Shaping a minibinder for a Luteibacter IS402-like domain

The surface this binder covers is built from helices and loops, with exposed aromatic and aliphatic side chains lying beside positively charged arginines. It belongs to an insertion element IS402-like domain-containing protein from Luteibacter, and the sequence shown may be one domain of it.

Target sequence: MINDELWQQLAESLPGVPWGRKLHGKRDRAVFEVMAYLAVNGGHWFDVAPGGAGPSGLLCWRRYLAWREAGAWPELWRTLHAGLLAMGHGVAPRVPGHAVADMAPASFWASQRRSDAVAEAAG

The binder has 82 residues in three helices.

Starting sequence: SEEIALEDLKELIEFIEELLEAGSEDEEFAEFFREQFPHFDRSFRELFDYFEEVIGHLPEAKGLLERLKELMEEFKEAFGPR

Modelled complex:
Amino acid sequence: MINDELWQQLAESLPGVPWGRKLHGKRDRAVFEVMAYLAVNGGHWFDVAPGGAGPSGLLCWRRYLAWREAGAWPELWRTLHAGLLAMGHGVAPRVPGHAVADMAPASFWASQRRSDAVAEAAG
Amino acid sequence: SEEIALEDLKELIEFIEELLEAGSEDEEFAEFFREQFPHFDRSFRELFDYFEEVIGHLPEAKGLLERLKELMEEFKEAFGPR
Repeated sequence: MINDELWQQLAESLPGVPWGRKLHGKRDRAVFEVMAYLAVNGGHWFDVAPGGAGPSGLLCWRRYLAWREAGAWPELWRTLHAGLLAMGHGVAPRVPGHAVADMAPASFWASQRRSDAVAEAAG
Repeated sequence: SEEIALEDLKELIEFIEELLEAGSEDEEFAEFFREQFPHFDRSFRELFDYFEEVIGHLPEAKGLLERLKELMEEFKEAFGPR
């Protein structure tokens, strides 16, 4: 689902978050393959097993949370959604209850960012 | 590859530690983890079996798998059914 053109567009919006420092570019593209699958077919992050072309659904969910907290998710989603529609995939305007964007409380990483900032200031 | 799987296992361990911390500090996350516990529990067990199969023969994986098992038990104790 993620062709080279769509991947290039997505990569332009990726943030420089601490979590991304340890991930390879191939791994992020594989994360978007999982996200594309969920966007088209529905389902939970938890239903994506490891060992296919990409990481487990839980590790993809960790990336989503990090990108959301970095403020990058709205643009990433717009790009992904538009790319999927352009390829003729039937993405519902809102995937009920199992959509990639709906799976967590909004403030998950806010406390983690604050702790990191305090630790850096104290050092 | 085995190197990629080892890195994924380390990332999963870090993530579960973060989930436990979030649930201890934020009742919204605690409630979410309780509501979704069967999904988390199943996913953790499937991941443990996957990593044990793929890299369980590696010496550096044995300690990581033991740590993952401990975290799975902690998560179940914190958010699992009564």

Every structure and outcome here is computed, with no measured affinity behind it. Each variant is compared with its parent, the best design so far, and all substitutions are in the binder.

Problem: Binder Gln36, in helix 2, only grazes target Phe46. What does Q36H do?

Solution: The prediction is essentially unchanged, and the parent stays. Histidine reaches Phe46 no better than glutamine does.

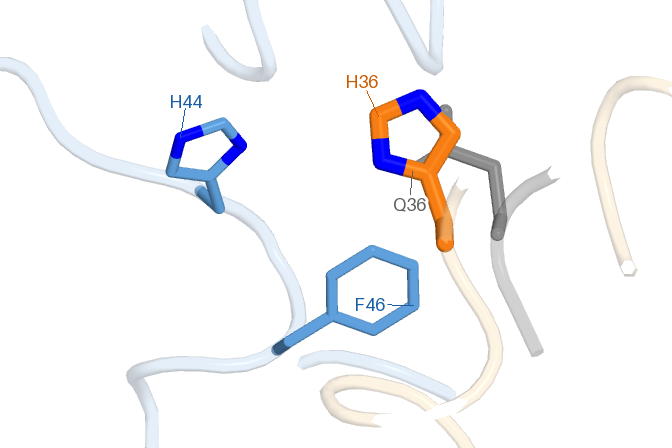
Q36H near target His44 and Phe46, with the old side chain gray, the new one orange and target residues blue. Throughout, dashed lines are the polar contacts of just the one model drawn; the text follows the consensus of the predictions, so the two can differ.

Problem: Binder Leu12, in helix 1, makes only glancing contact with target Leu59. How does L12V fare?

Solution: It comes out ahead in the prediction and becomes the parent. Val12 settles against Leu59, suggesting that the shorter side chain fits better. Elsewhere, binder Phe15 gains target Trp109, binder Leu47 trades target Ser56 for Leu58, and binder Phe40 loses that leucine.

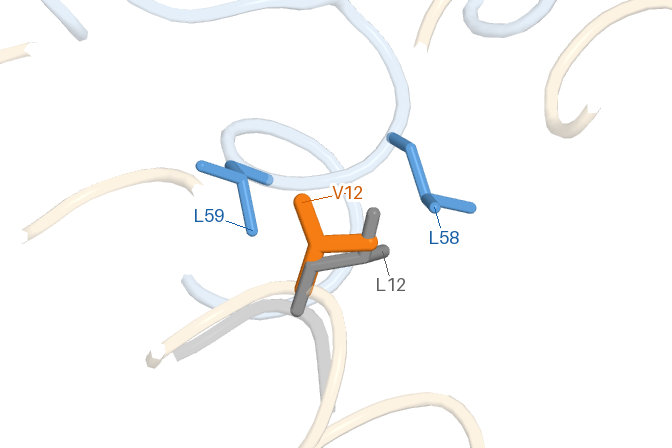
L12V beside target Leu58 and Leu59.

Problem: Binder Glu25 has no steady target contact, Ser43 brushes target Phe46 and Leu58, and binder Leu47 rests on target Pro50 and Leu58. What follows from E25R, S43V and L47H together?

Solution: The prediction puts this variant ahead, so all three are carried forward. Val43 packs against Phe46 and Leu58, while His47 keeps leucine's partners and adds packing and a hydrogen bond with target Ser56. Arg25 just reaches target Gln112. Binder Val12 and Phe15 also pick up target Leu58 and Leu65, respectively. Better nonpolar coverage and the hydrogen bond are plausible causes, though no substitution is tested alone.

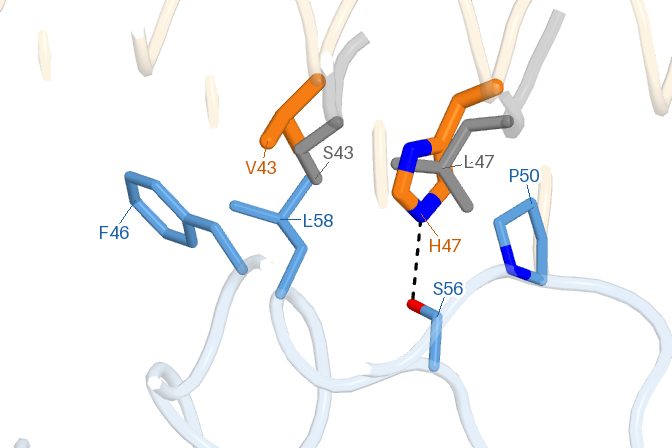
L47H and S43V with target Phe46, Pro50, Ser56 and Leu58.

Problem: Binder Phe33 and Glu35 in helix 2, and Glu77 in helix 3, have no lasting contact with the target. What is the effect of F33L, E35R and E77R?

Solution: The variant draws level in the prediction and is set aside. None of the new residues engages the target, which probably explains why even charge reversals matter little.

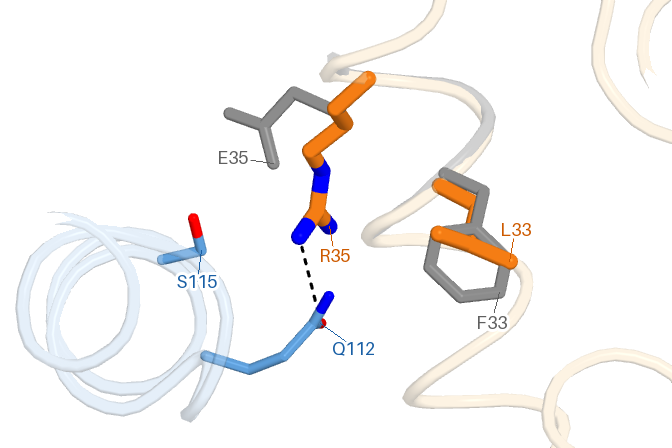
E35R and F33L with target Gln112 and Ser115, the old binder overlaid on the new pose.

Problem: Binder Met72, in helix 3, lies outside the interface. How does M72I compare?

Solution: The prediction is about even, leaving the parent in place. Ile72 also stays off the target, although the binder shifts and its Phe32 meets target Ala104.

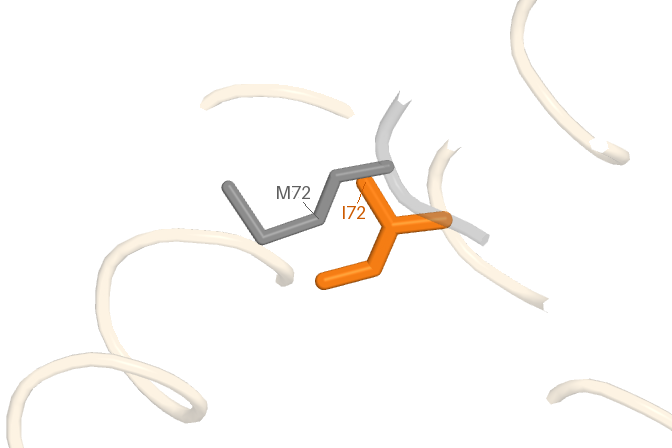
M72I, with no target residue near enough to draw.

Problem: Binder Glu21 skims target Gln112. Binder His47 contacts target Pro50, Ser56 and Leu58, and binder Tyr50 lies against target Pro50 and Gly51. What happens with E21L, H47M and Y50K?

Solution: This variant comes out far behind in the prediction and is dropped. Met47 keeps only Leu58, losing the Ser56 hydrogen bond, and neither Leu21 nor Lys50 holds a target contact. Binder Val12 and Phe15 lose target Leu58 and Leu65. New contacts from binder Phe15 to target Phe108 and binder Asp26 to target Ser107 do not make up the difference. Releasing the target's Pro50 loop is the likely cost, though the substitutions cannot be judged separately.

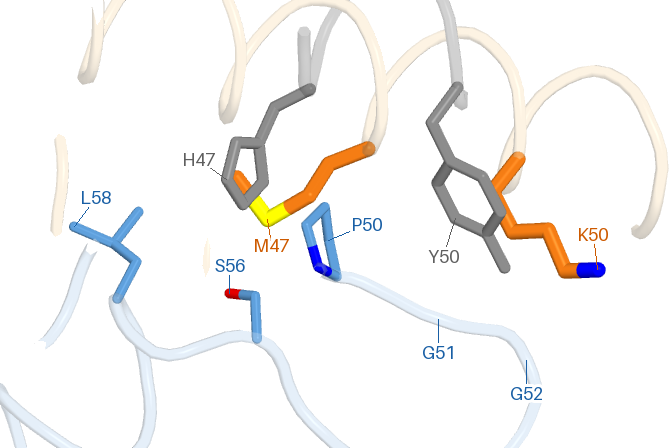
H47M and Y50K with target Pro50, Gly51, Ser56 and Leu58.

Problem: Binder Phe15 nestles among target Leu58, Trp61, Arg62 and Leu65. Binder Glu18 forms a salt bridge with Arg62 and leans on target Trp109, while binder Arg25 grazes target Gln112. Where do F15Y, E18M and R25K leave the design?

Solution: Far behind in the prediction, so the parent stands. Tyr15 loses Leu65, Met18 retains only a faint touch on Arg62, and Lys25 has no steady partner. Methionine cannot form the salt bridge, and tyrosine's hydroxyl may suit this largely nonpolar site poorly. Either could contribute.

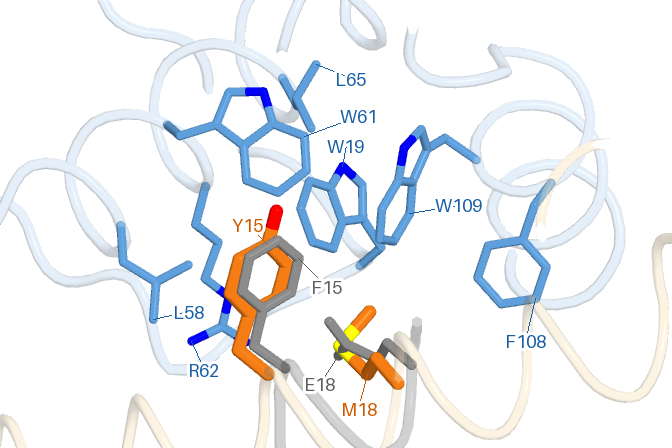
F15Y and E18M with target Leu58, Trp61, Arg62, Leu65 and Trp109.

Problem: Binder Pro59, in helix 3, has no regular target partner. What comes of P59E?

Solution: It roughly ties in the prediction and is not kept. The pose moves, but Glu59 remains clear of the target.

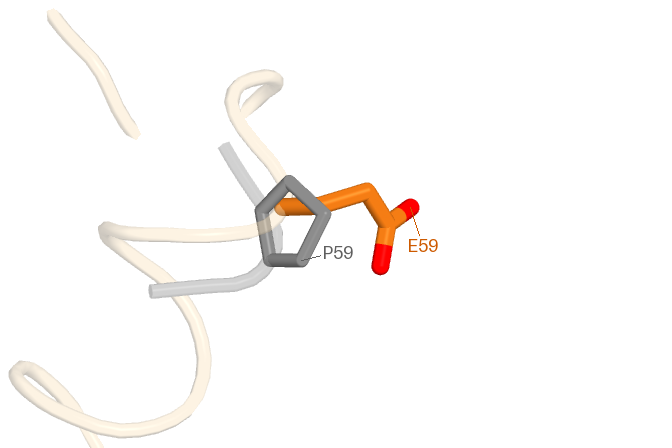
P59E, with no target residue within drawing range.

Problem: Binder Phe29, in helix 2, sits against target Phe108. How does F29V perform?

Solution: The prediction hardly moves, and the parent is retained. Val29 still meets Phe108, and binder Phe33 joins it there, perhaps compensating for the missing ring.

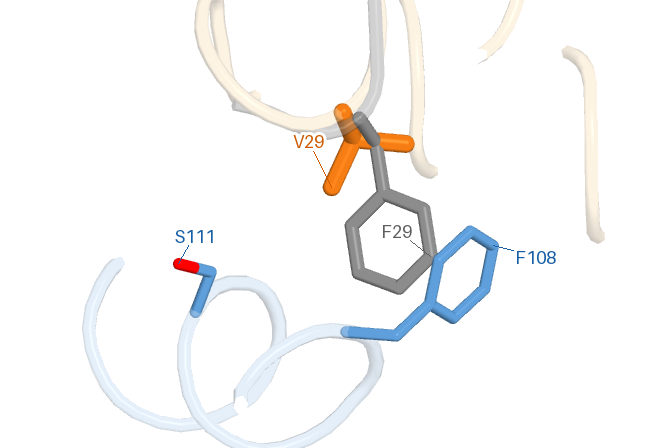
F29V with target Phe108 and Ser111, the old binder overlaid on the new pose.

Problem: In the current parent, binder Gln36 has no steady target contact. What does Q36N bring?

Solution: No real change in the prediction, so glutamine stays. Asn36 brushes target Met103, and binder Phe32 gains target Ala104. As with histidine, position 36 seems too peripheral to matter much.

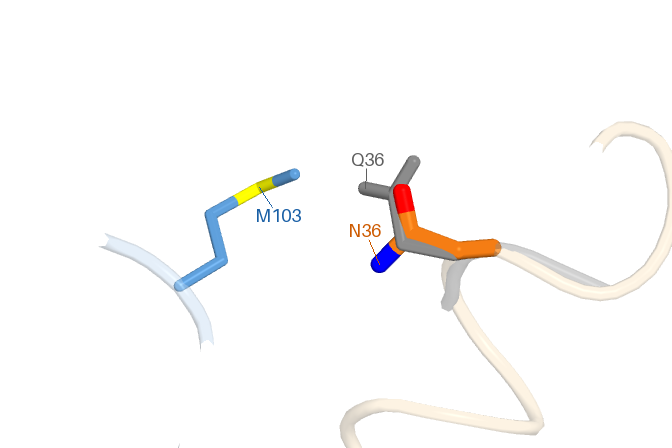
Q36N near target Met103.

Problem: Binder Glu28 lightly touches target Pro105. How does E28Y turn out?

Solution: It finishes level in the prediction and is not adopted. Tyr28 does lie against the proline, but this added contact yields no clear predicted gain.

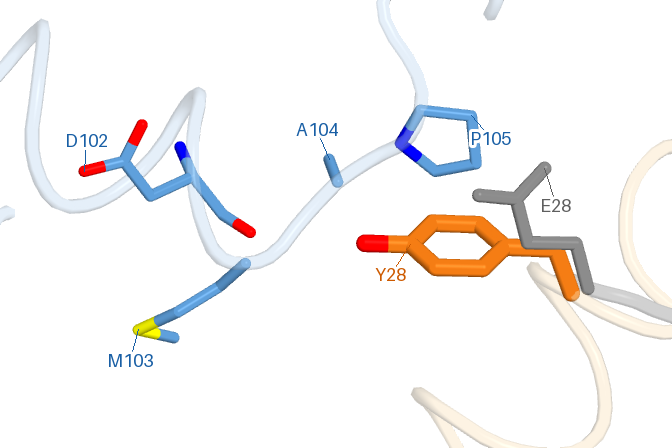
E28Y with target Asp102, Met103, Ala104 and Pro105.

Problem: Binder Phe32 presses against target Trp61 and Met103. What results from F32Y?

Solution: The variant is neither ahead nor behind in the prediction, and the parent remains. Tyr32 keeps Trp61 and exchanges Met103 for target Pro105, apparently an even trade.

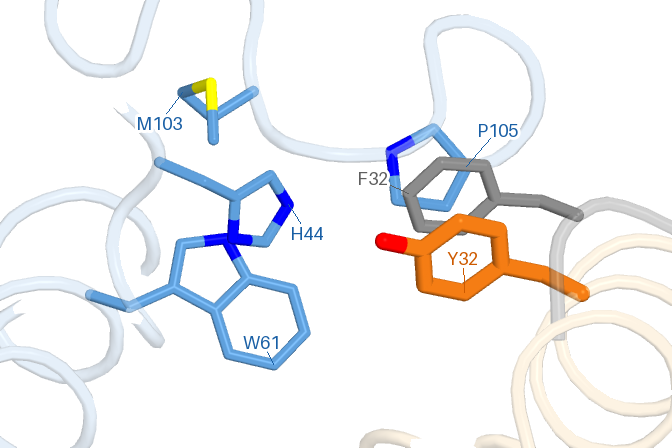
F32Y among target His44, Trp61, Met103 and Pro105.

Problem: Binder Phe40 contacts both Phe46 and Trp61 of the target. Where does F40I land?

Solution: About level in the prediction, and it is not carried forward. The pose shifts and Ile40 keeps only Phe46, suggesting that this position's contact with Trp61 is dispensable.

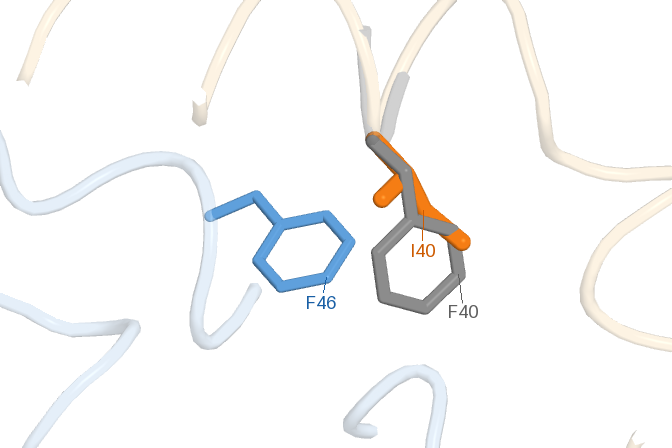
F40I beside target Phe46, the old binder overlaid on the new pose.

Problem: Binder Glu14 and Glu18 form salt bridges with target Arg62, the latter also touching target Trp109. Binder Phe15 lies among target Leu58, Trp61, Arg62 and Leu65. What do E14V, F15K and E18K do?

Solution: They put the variant far behind in the prediction, and it is discarded. No reliable binding pose emerges, so new contacts cannot be described. Removing the acids and the ring while bringing positive charges toward Arg62 probably undermines both charge pairing and packing.

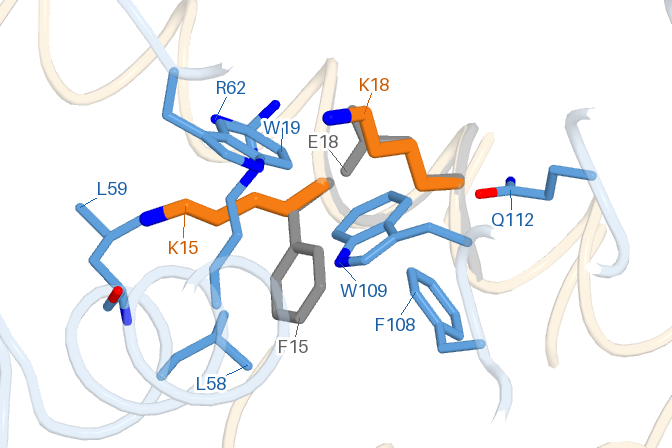
F15K and E18K overlaid on the parent's pose, with target Leu58, Leu59, Arg62 and Trp109.

Problem: Binder Asp8 forms a salt bridge with target Arg27 and rests on target Leu59. Binder Arg25 grazes target Gln112, and binder Phe40 meets target Phe46 and Trp61. How do D8P, R25K and F40Y fare?

Solution: The variant comes out behind in the prediction, so the parent stays. Pro8 loses Arg27 and scarcely reaches Leu59, Lys25 has no steady contact, and Tyr40 keeps both aromatic partners. Binder Glu11 leaves target Arg62 to pair with Arg27. Disturbed salt bridges and proline's poor fit in a helix are likely reasons, though D8P is not tested alone.

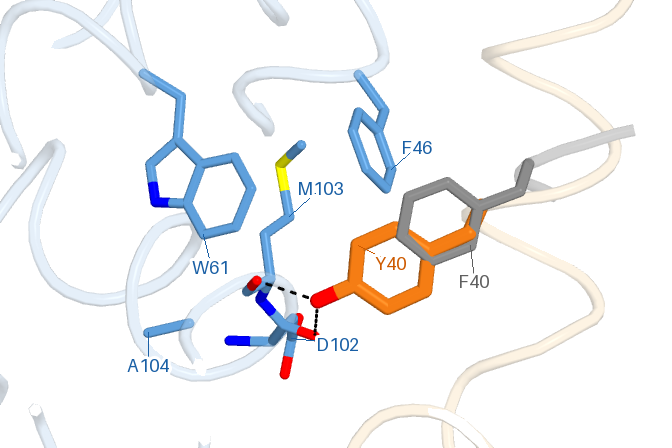
F40Y with target Phe46, Trp61 and Met103.

Problem: Binder Glu11 lies against target Leu59 and Arg62, forming a salt bridge with the arginine. Binder Glu28 skims target Pro105, and binder Phe40 contacts target Phe46 and Trp61. What follows from E11F, E28Q and F40V?

Solution: The prediction places this variant far behind, and it is not kept. In a shifted pose, Phe11 meets target Lys22 and has a backbone hydrogen bond to Arg62 in place of the salt bridge. Binder Glu14 now also packs against Arg62, Gln28 has no steady partner, and Val40 keeps only Phe46. Since other substitutions at 28 and 40 are tolerated singly, losing Glu11 is the likeliest cause, though unproven.

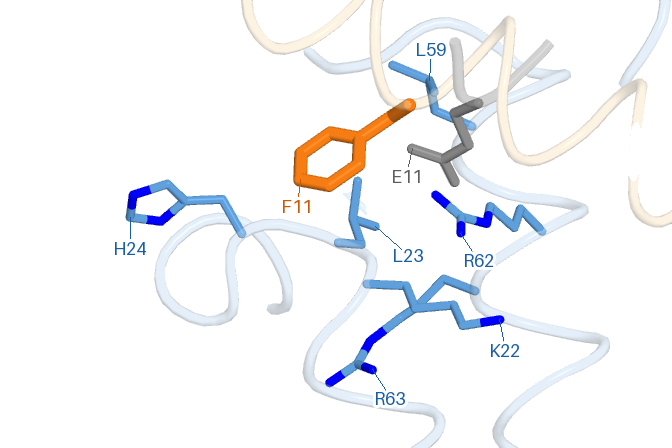
E11F with target Lys22, Leu59, Arg62 and Arg63.

The best design overall carries L12V, E25R, S43V and L47H. It comes out far ahead of the start in the prediction, with a confidently modelled interface.

Final sequence: SEEIALEDLKEVIEFIEELLEAGSRDEEFAEFFREQFPHFDRVFREHFDYFEEVIGHLPEAKGLLERLKELMEEFKEAFGPR

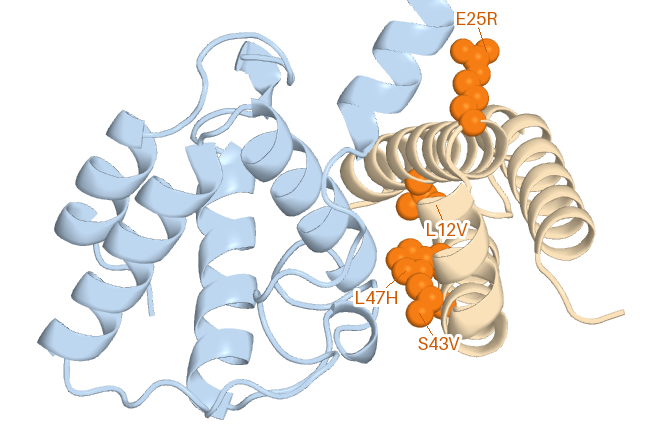
The final complex, with the target pale blue, the binder pale orange and side chains that differ from the start as orange spheres.

On binder helix 1, the predictions favor acids around a nonpolar center. Asp8 pairs with target Arg27, and binder Glu11, Glu14 and Glu18 pair with target Arg62. A compact valine at 12 covers target Leu58 and Leu59, while phenylalanine at 15 fills the space beside target Trp61 and Leu65.

On helix 2, they favor nonpolar side chains at 40 and 43 against target Phe46, an aromatic ring at 32 against target Trp61, and a nonpolar residue at 29 against target Phe108. Binder His47 and Tyr50 cover the target's Pro50 loop, with the histidine hydrogen bonding to target Ser56.

Binder positions 28, 29, 32, 36 and 40 tolerate the single substitutions tried, and those tried in helix 3 make little predicted difference. The changes to avoid, judging from combined substitutions, are stripping acids from helix 1, putting proline in it, making position 15 polar or charged, and giving up the loop contacts at 47 and 50.